Mutating a minibinder against a Streptomyces DUF3846 protein

This site on a DUF3846 domain-containing protein from Streptomyces posed a mixed chemical problem. Its helices and loops presented aromatic and aliphatic side chains alongside glutamates and basic residues, so a binder had to cover greasy surface without burying an unpaired charge.

Target sequence: MITGILFPCDEEQPIKRVEFDAENVETIQEMVGGQFEAFNFDHPPASILANDGAMLWSLPFNMRTTVMLWQHAKGLRGQAYISGDAILTGAPGRNGRTKSVPPQLIELLLETEMYGVEFLHHPDGPWSRKAITFTDWLEAYNYAIIHEETYATVRNARVIRAE

Starting 72-residue minibinder: NLYAIVDSYLKSKKKGQRNFAKFLVRFIEGFYKFDKSDGVTDKKIADKVIEFFLKTYIKLYIKYNLGDEEYD

Here is the predicted structure of the unmutated complex.
């Protein structure tokens, strides 16, 4: 049994914690609506499990997981998108087994009411931030992305808890 | 329309606004170059995704007055 976060493609439905058997492929397929693929990222290491490319045009676009992918895998910005319901998990282990979602992401996405964005201008630090805060992590993620893409002096931007 | 806004931003005197516009162009070009698609269905999906992100990002760019500041 592992812990993941389910992201319904219907943005009116909240994201939610799910517990499932990572070895039971049928359970995963039922949650994402068919055959699935993994979109991996780092910082922290994680995977988004979503319906694979052959099924995509029958399923609604998933903005929340696409934006998350673009924040954590910058090379995929504008190059990949996710459709249908999706599951955030930990990165696969050495044996290819799906792991639980990192606790940092559970805390950020499910246990946080107020968000900020920090900026890194030099590799060795420090991180800085503006006073602005958000109640919606998706808006905070997009704010971070836009800054990285607008300002050459912003090396990285990251979403943090503002509480 | 959204593409006219992108074209205007590409010609901006502000470096940040030009960088933002280049990012938006990367979306447009990236989705149309995706080679896993049939021409009709994937183009329609790509158009819809492009419209979503152009509207979202331009709205946020304006909301936060990013074109009026530089970090440099």
């Amino acid at each position: 049994m592992i812990t993941g976060i389910l992201f319904p493609c219907d943005e009116e439905q909240p994201i939610k914690r799910v517990e499932f058997d990572a070895e039971n492929v049928e359970t995963i397929q039922e949650m994402v609506g068919g055959q699935f693929e993994a979109f991996n990222f780092d910082h922290p290491p994680a995977s988004i499990l979503a319906n694979d490319g052959a099924m995509l045009w029958s399923l609604p676009f998933n903005m929340r997981t696409t934006v998350m992918l673009w924040q954590h895998a910058k090379g995929l910005r504008g190059q990949a998108y996710i459709s249908g319901d999706a599951i955030l998990t930990g990165a696969p282990g050495r044996n290819g087994r799906t792991k639980s979602v990192p606790p940092q992401l559970i805390e950020l996405l499910l246990e946080t009411e107020m968000y900020g964005v920090e900026f890194l201008h030099h590799p060795d630090g420090p991180w800085s931030r503006k006073a602005i805060t958000f109640t919606d992590w998706l808006e905070a993620y997009n704010y971070a992305i836009i800054h990285e893409e607008t300002y050459a002096t912003v090396r990285n931007a990251r979403v943090i808890r503002a509480e | 329309n959204l593409y006219a806004i992108v074209d205007s931003y590409l010609k901006s005197k502000k470096k940040g606004q030009r960088n933002f516009a280049k990012f938006l162009v990367r979306f447009i070009e990236g989705f149309y170059k995706f080679d896993k698609s049939d021409g009709v269905t994937d183009k329609k999906i790509a158009d819809k995704v492009i419209e979503f992100f152009l509207k979202t990002y331009i709205k946020l760019y304006i909301k936060y007055n990013l074109g009026d500041e530089e970090y440099d």

All structures and binding outcomes described here were computational predictions, not measurements.

The starting binder met the target mainly through helix 2 (including F20, F23 and F27), helix 3 (including F53, Y57, L60 and Y64) and its C-terminal loop. Each step mutated the current lead, meaning the best binder so far, and was judged against it.

Step 1, I45A in helix 3, was predicted to be beneficial and gave a new lead. The isoleucine had only grazed target W57, and the alanine made no consistent contact, so the contacts did not explain the gain.

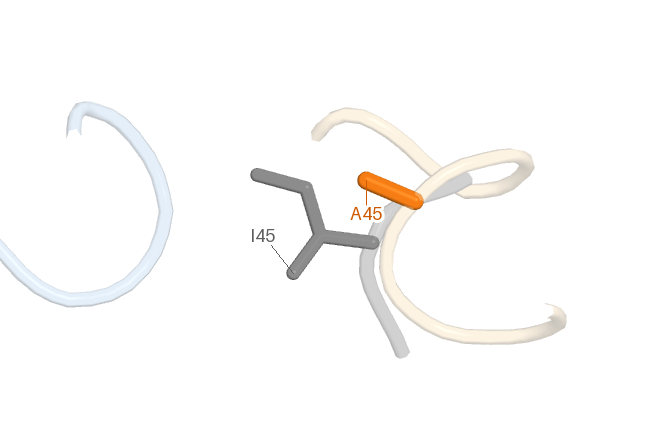
I45A, with the old binder laid onto the new pose, the old side chain gray and the new one orange; target residues, blue in close-ups, are too distant to be drawn here. Each close-up shows one of several predicted models, with close polar atoms joined by dashes; only those that persist from model to model count as bonds in the text.

Step 2 combined F20K with Y64V and underperformed badly in silico. In the lead, F20 rested on target I146, while Y64 lay against target I132, F134 and Y143 and hydrogen-bonded to target E139. The variant could not be placed reliably and was dropped. A charge on hydrophobic surface or the loss of the tyrosine's reach could each have been responsible.

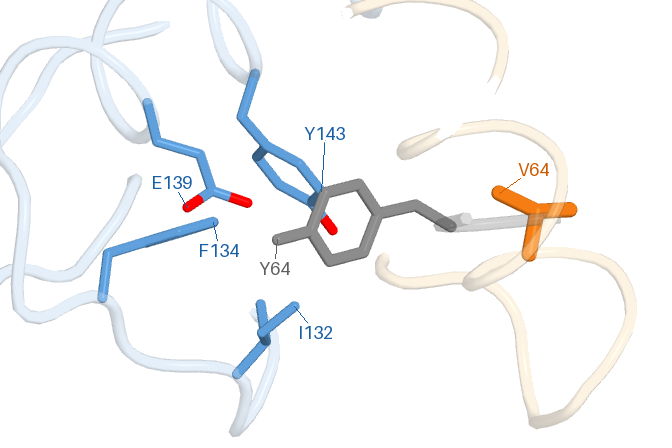
Y64V laid onto the earlier design's pose, with target I132, F134, E139 and Y143.

In step 3, F27I with E69K outperformed the current lead in silico, and both were kept. The isoleucine retained the contact with target W70 and the backbone hydrogen bond to target Y81, but no longer leaned on that tyrosine. In the binder's loop, position 69 traded contact with target Y151 for a hydrogen bond to target H147, while G67 and Y71 lost contacts. A ring seemed unnecessary at 27, though neither mutation could be credited alone.

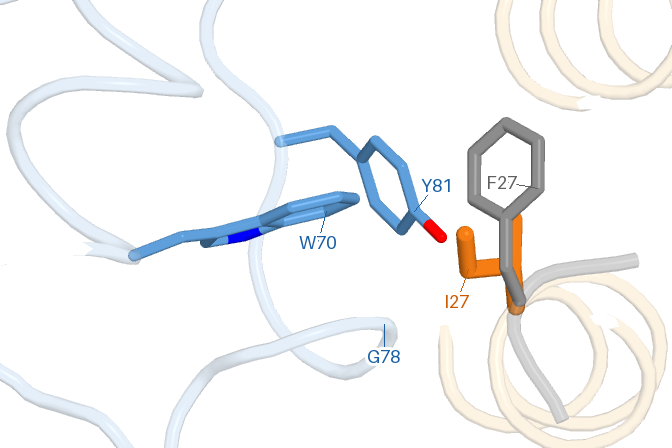
F27I with target W70, G78 and Y81.

F53L and D72L, in step 4, were predicted to be strongly deleterious and were discarded. Binder F53 had sat among target F61, T66, W70 and Y81. The pose shifted, leaving the leucine only brushing target N142 and I146, and position 72 lost its faint contacts. Leucine may have been too small for that aromatic patch.

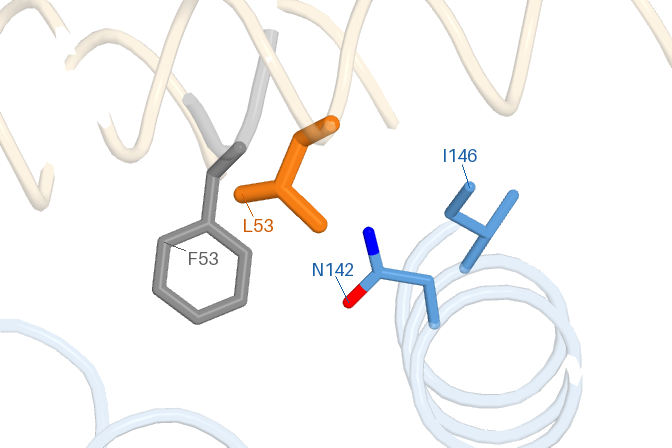
F53L with target N142 and I146, the old binder laid onto the new pose.

Step 5 paired A45M with Y57I, both in helix 3, and was predicted to be neutral, so the lead stood. Methionine merely skimmed target W57. Isoleucine kept contact with target I146 but lost the tyrosine's hydrogen bond and packing with target N142. New hydrophobic contacts from binder F53 and Y61 may have compensated.

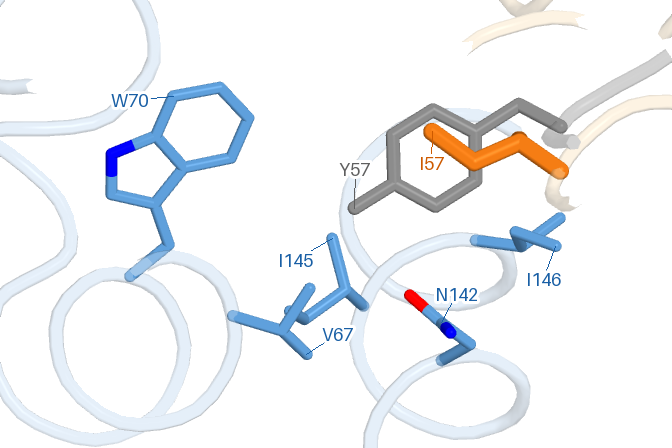
Y57I with target V67, W70, N142, I145 and I146.

Step 6 put F52K and Y61F into helix 3, outperformed in silico and became the current lead. Lysine stayed against target M63 and added a salt bridge to target E11, a good match for a hydrocarbon stem with a charged tip. Binder F61 settled onto target I146 and T150, which the tyrosine had hardly reached. Either change could have driven the gain.

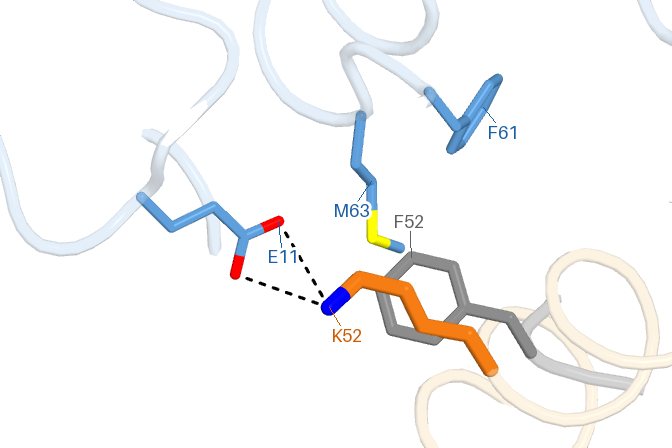
F52K with target E11, F61 and M63.

L60V, alone in step 7, was predicted to be neutral and was not kept. Leucine had spanned target E139, N142 and I146, whereas the shorter valine reached only I146. Other contacts came and went, and a smaller hydrophobic residue appeared sufficient here.

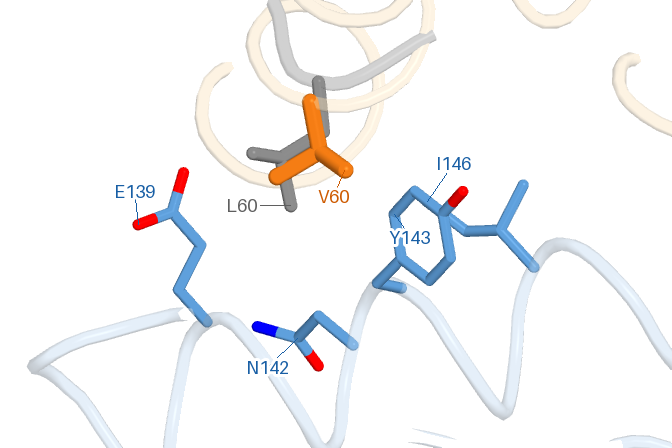
L60V with target E139, N142, Y143 and I146.

Step 8, F23R with F31Y in helix 2, underperformed severely in silico and was rejected. Binder F23 had lain against target R77, I145 and E149, and binder F31 against target W57, F61 and Y81. No trustworthy pose emerged for the variant. An arginine might have been repelled by target R77 or poorly suited to I145, but the pairing left the cause open.

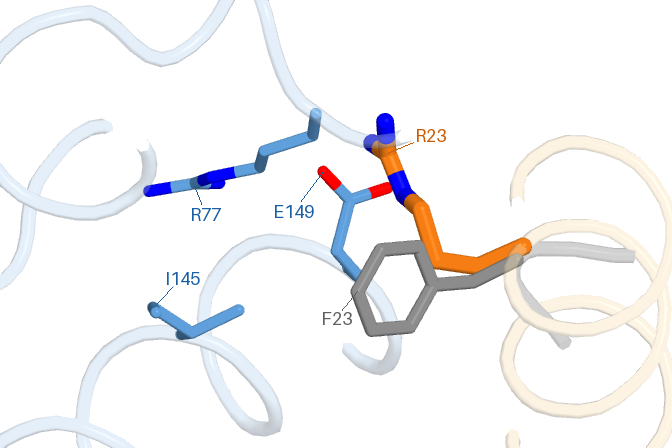
F23R laid onto the earlier design's pose, with target R77, I145 and E149.

F20H and F61P came together in step 9 and were predicted to be highly deleterious, leaving the lead unchanged. Histidine still met target I146, but proline made no lasting contact, and nearby binder L60 and Y64 lost some packing. Proline lacks a backbone amide hydrogen and may have distorted helix 3, though the more polar ring at 20 could also have hurt.

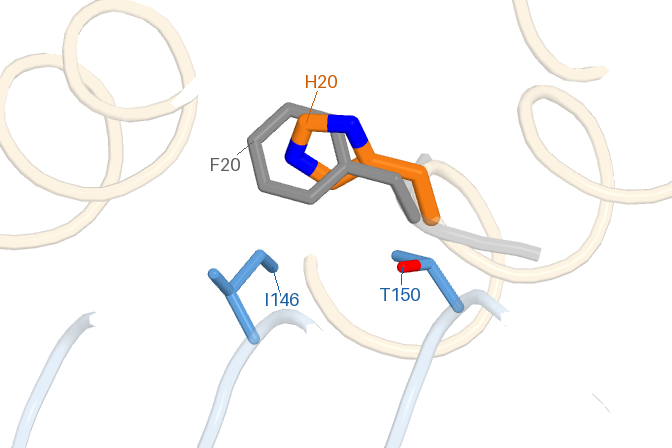
F20H with target I146 and T150.

Step 10 introduced F53E and L66W, which underperformed by a wide margin in silico and were set aside. Glutamate touched target F61 but lost target M63 and W70. In the loop, tryptophan gave up the leucine's contact with target H147 and found no steady replacement. Burying a carboxylate among nonpolar side chains was a likely cost.

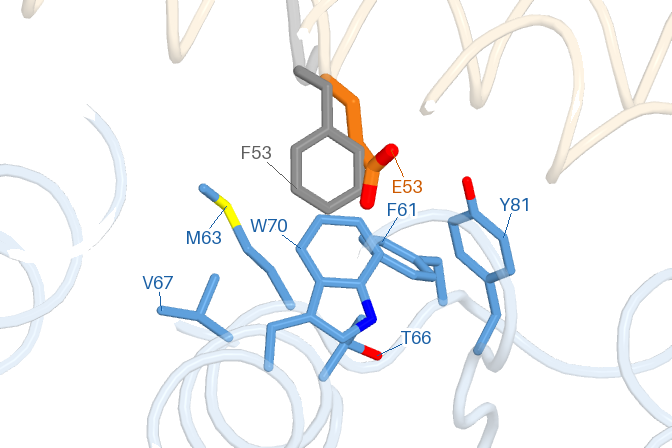
F53E with target F61, M63, T66, V67, W70 and Y81.

For F20D with L66M, in step 11, the prediction was strongly deleterious, and neither was retained. Aspartate left target I146 and only grazed target T150. Methionine kept target H147, added target I146 and made a backbone hydrogen bond to target Y151. Since position 66 gained contacts, the short, charged residue at 20 was the likelier cause.

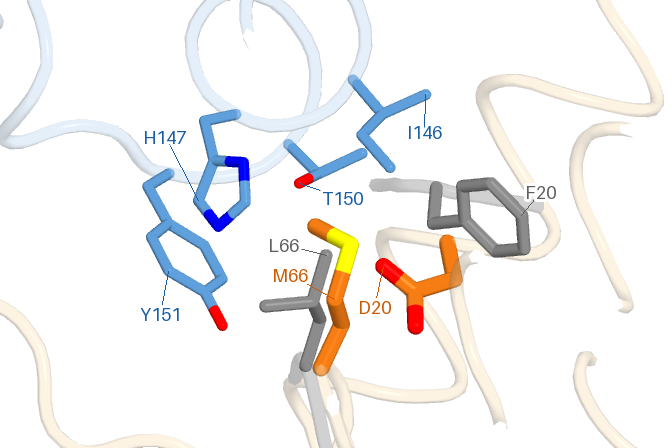
L66M and F20D with target I146, H147, T150 and Y151.

Step 12, Y71I in the terminal loop, was predicted to be neutral, and the lead stayed. Isoleucine nestled against target F119, Y151 and V154, where tyrosine had only brushed Y151. The added contacts did not account for the flat result.

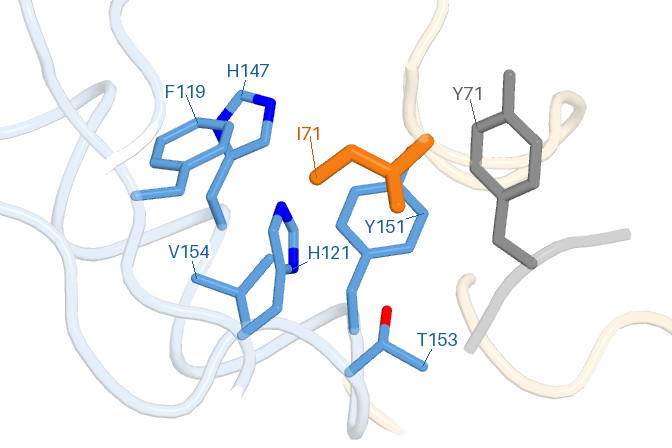
Y71I with target F119, H121, H147, Y151, T153 and V154, the old binder laid onto the new pose.

In step 13, G16E and F31Y ran level with the current lead in silico and were not adopted. The glutamate, in helix 2, reached target T150 and Y151. Tyrosine kept target Y81 but lost target W57 and F61. Its apparent tolerance here pointed toward F23R as the trouble in step 8.

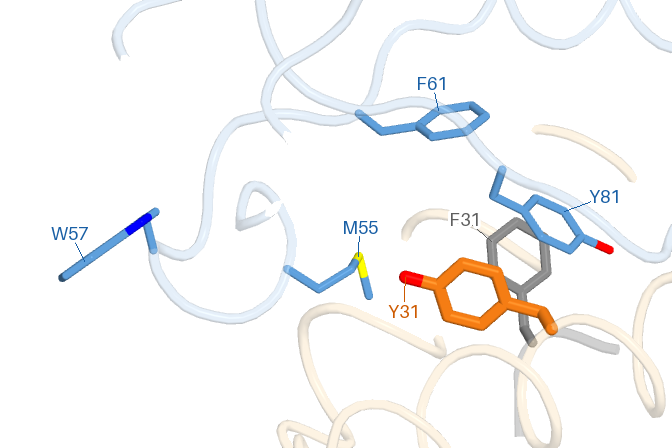
F31Y with target M55, W57, F61 and Y81.

R26N, in step 14, was predicted to be neutral and left the lead in place. This helix 2 position exchanged a salt bridge with target E149 for hydrogen bonds to target Q79 and the backbone of target R77. One kind of polar contact seemed able to stand in for another.

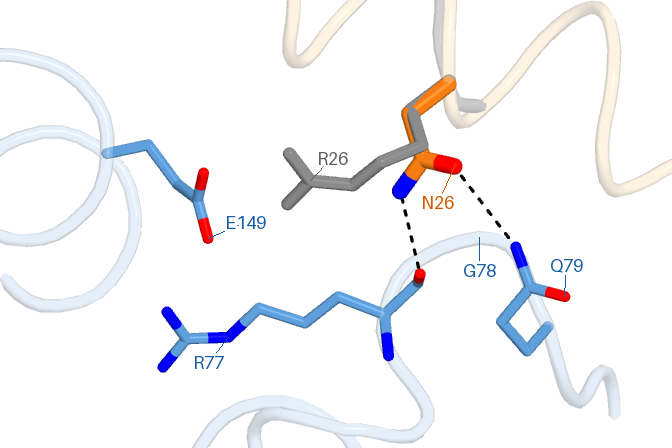
R26N with target R77, G78, Q79 and E149.

Step 15 joined F31V to L60S, underperformed in silico and was dropped. The binder took a different pose, with position 31 moving from the target's aromatic patch to its I146. Position 60 left target E139, N142 and I146 to hydrogen-bond with target Y81 and the G78 backbone. As valine had been tolerated at 60, serine may have been too small or polar to hold the original arrangement.

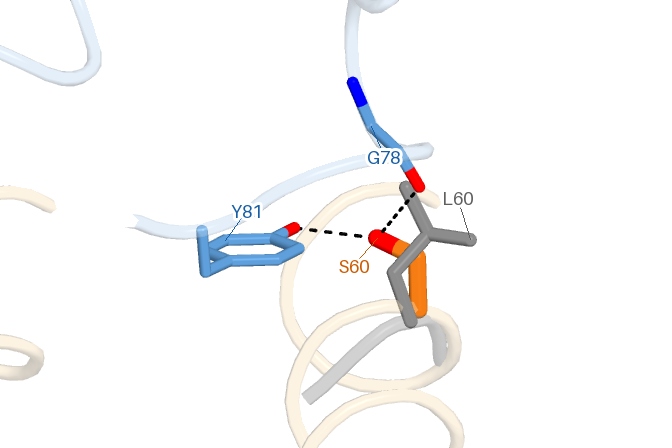
L60S with target G78 and Y81, the old binder laid onto the new pose.

N19R with L66M, in step 16, was predicted to be neutral and was not carried forward. In helix 2, arginine preserved the asparagine's packing on target T150 and hydrogen bond to its backbone, and also reached target A152. Methionine spread from target H147 onto Y143 and I146 and again made a backbone hydrogen bond to target Y151. Its tolerance here strengthened the case against F20D in step 11.

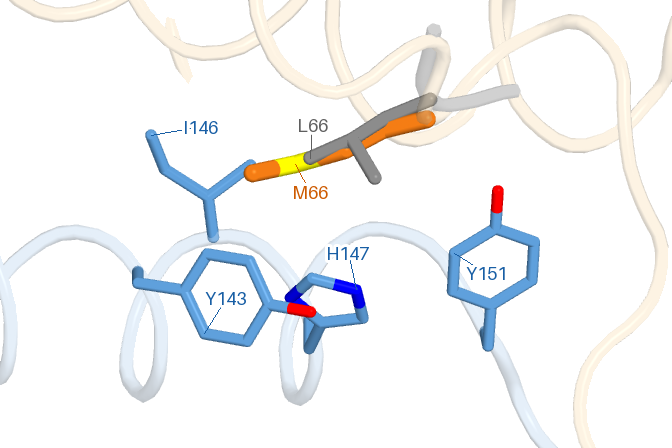
L66M with target Y143, I146, H147 and Y151.

F31T and D35Y, both in helix 2, were predicted to be beneficial in step 17 and entered the lead. Threonine gave up target W57 and F61 but stayed against target Y81, hydrogen-bonding to it through both side chain and backbone. The new tyrosine only skimmed target F61 and S83, and farther away binder D72 gained a hydrogen bond to target H121. The threonine's polar contacts were a plausible explanation, although no variant isolated them.

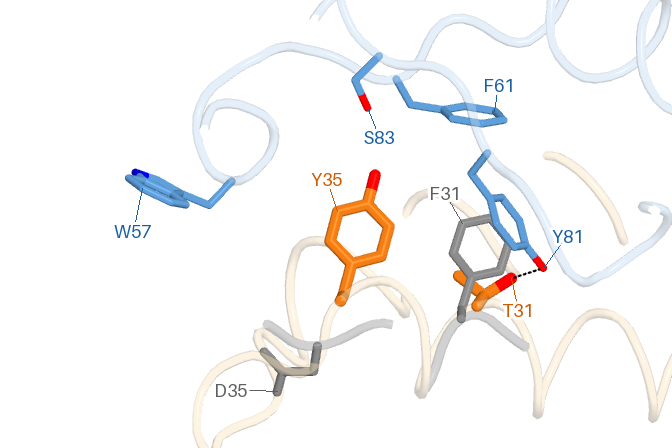
F31T and D35Y with target W57, F61, Y81 and S83.

Step 18 placed K69G and D72T in the terminal loop and only matched the current lead in silico, so neither was kept. Position 69 grazed target Y151 either way. Aspartate at 72 had hydrogen-bonded to target H121 and K130 and rested against H147, Y151 and V154, whereas threonine just brushed K130. Binder Y71 gained contacts with target F119, H121 and K130, perhaps offsetting the loss.

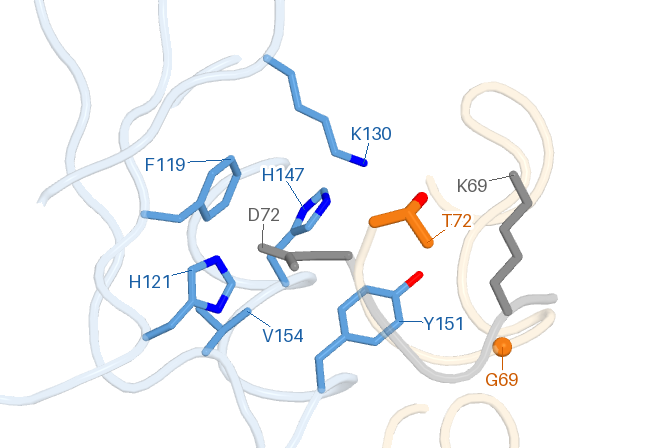
D72T and K69G with target F119, H121, K130, H147, Y151 and V154.

The best design overall came from step 17 and carried F27I, F31T, D35Y, I45A, F52K, Y61F and E69K. It far outperformed the starting binder in silico, and its interface was predicted with confidence.

Final sequence: NLYAIVDSYLKSKKKGQRNFAKFLVRIIEGTYKFYKSDGVTDKKAADKVIEKFLKTYIKLFIKYNLGDKEYD

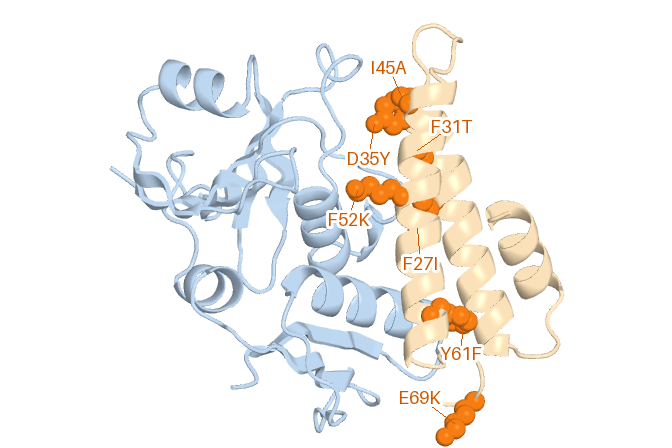
The whole final complex, with the target pale blue, the binder pale orange and side chains that differ from the start as orange spheres.

The predictions favored an interface carried by large hydrophobic side chains: binder F20 on target I146, binder F23 on target I145, binder F53 among target F61, M63 and W70, and binder Y64 against target I132, F134 and Y143. Most of that evidence came from paired mutations, so each position's share remained an inference. Aliphatic residues sufficed at binder positions 27, 57, 60 and 66.

Around that core, the favored designs matched polar groups to nearby partners, with lysine at 52 reaching target E11, threonine at 31 hydrogen-bonding to target Y81, and either arginine or asparagine at 26. The predictions argued against charges at binder positions 20, 23 and 53, smaller side chains at 53 and 64, serine at 60 and proline within helix 3. Extra contacts in the terminal loop did not reliably improve predicted binding.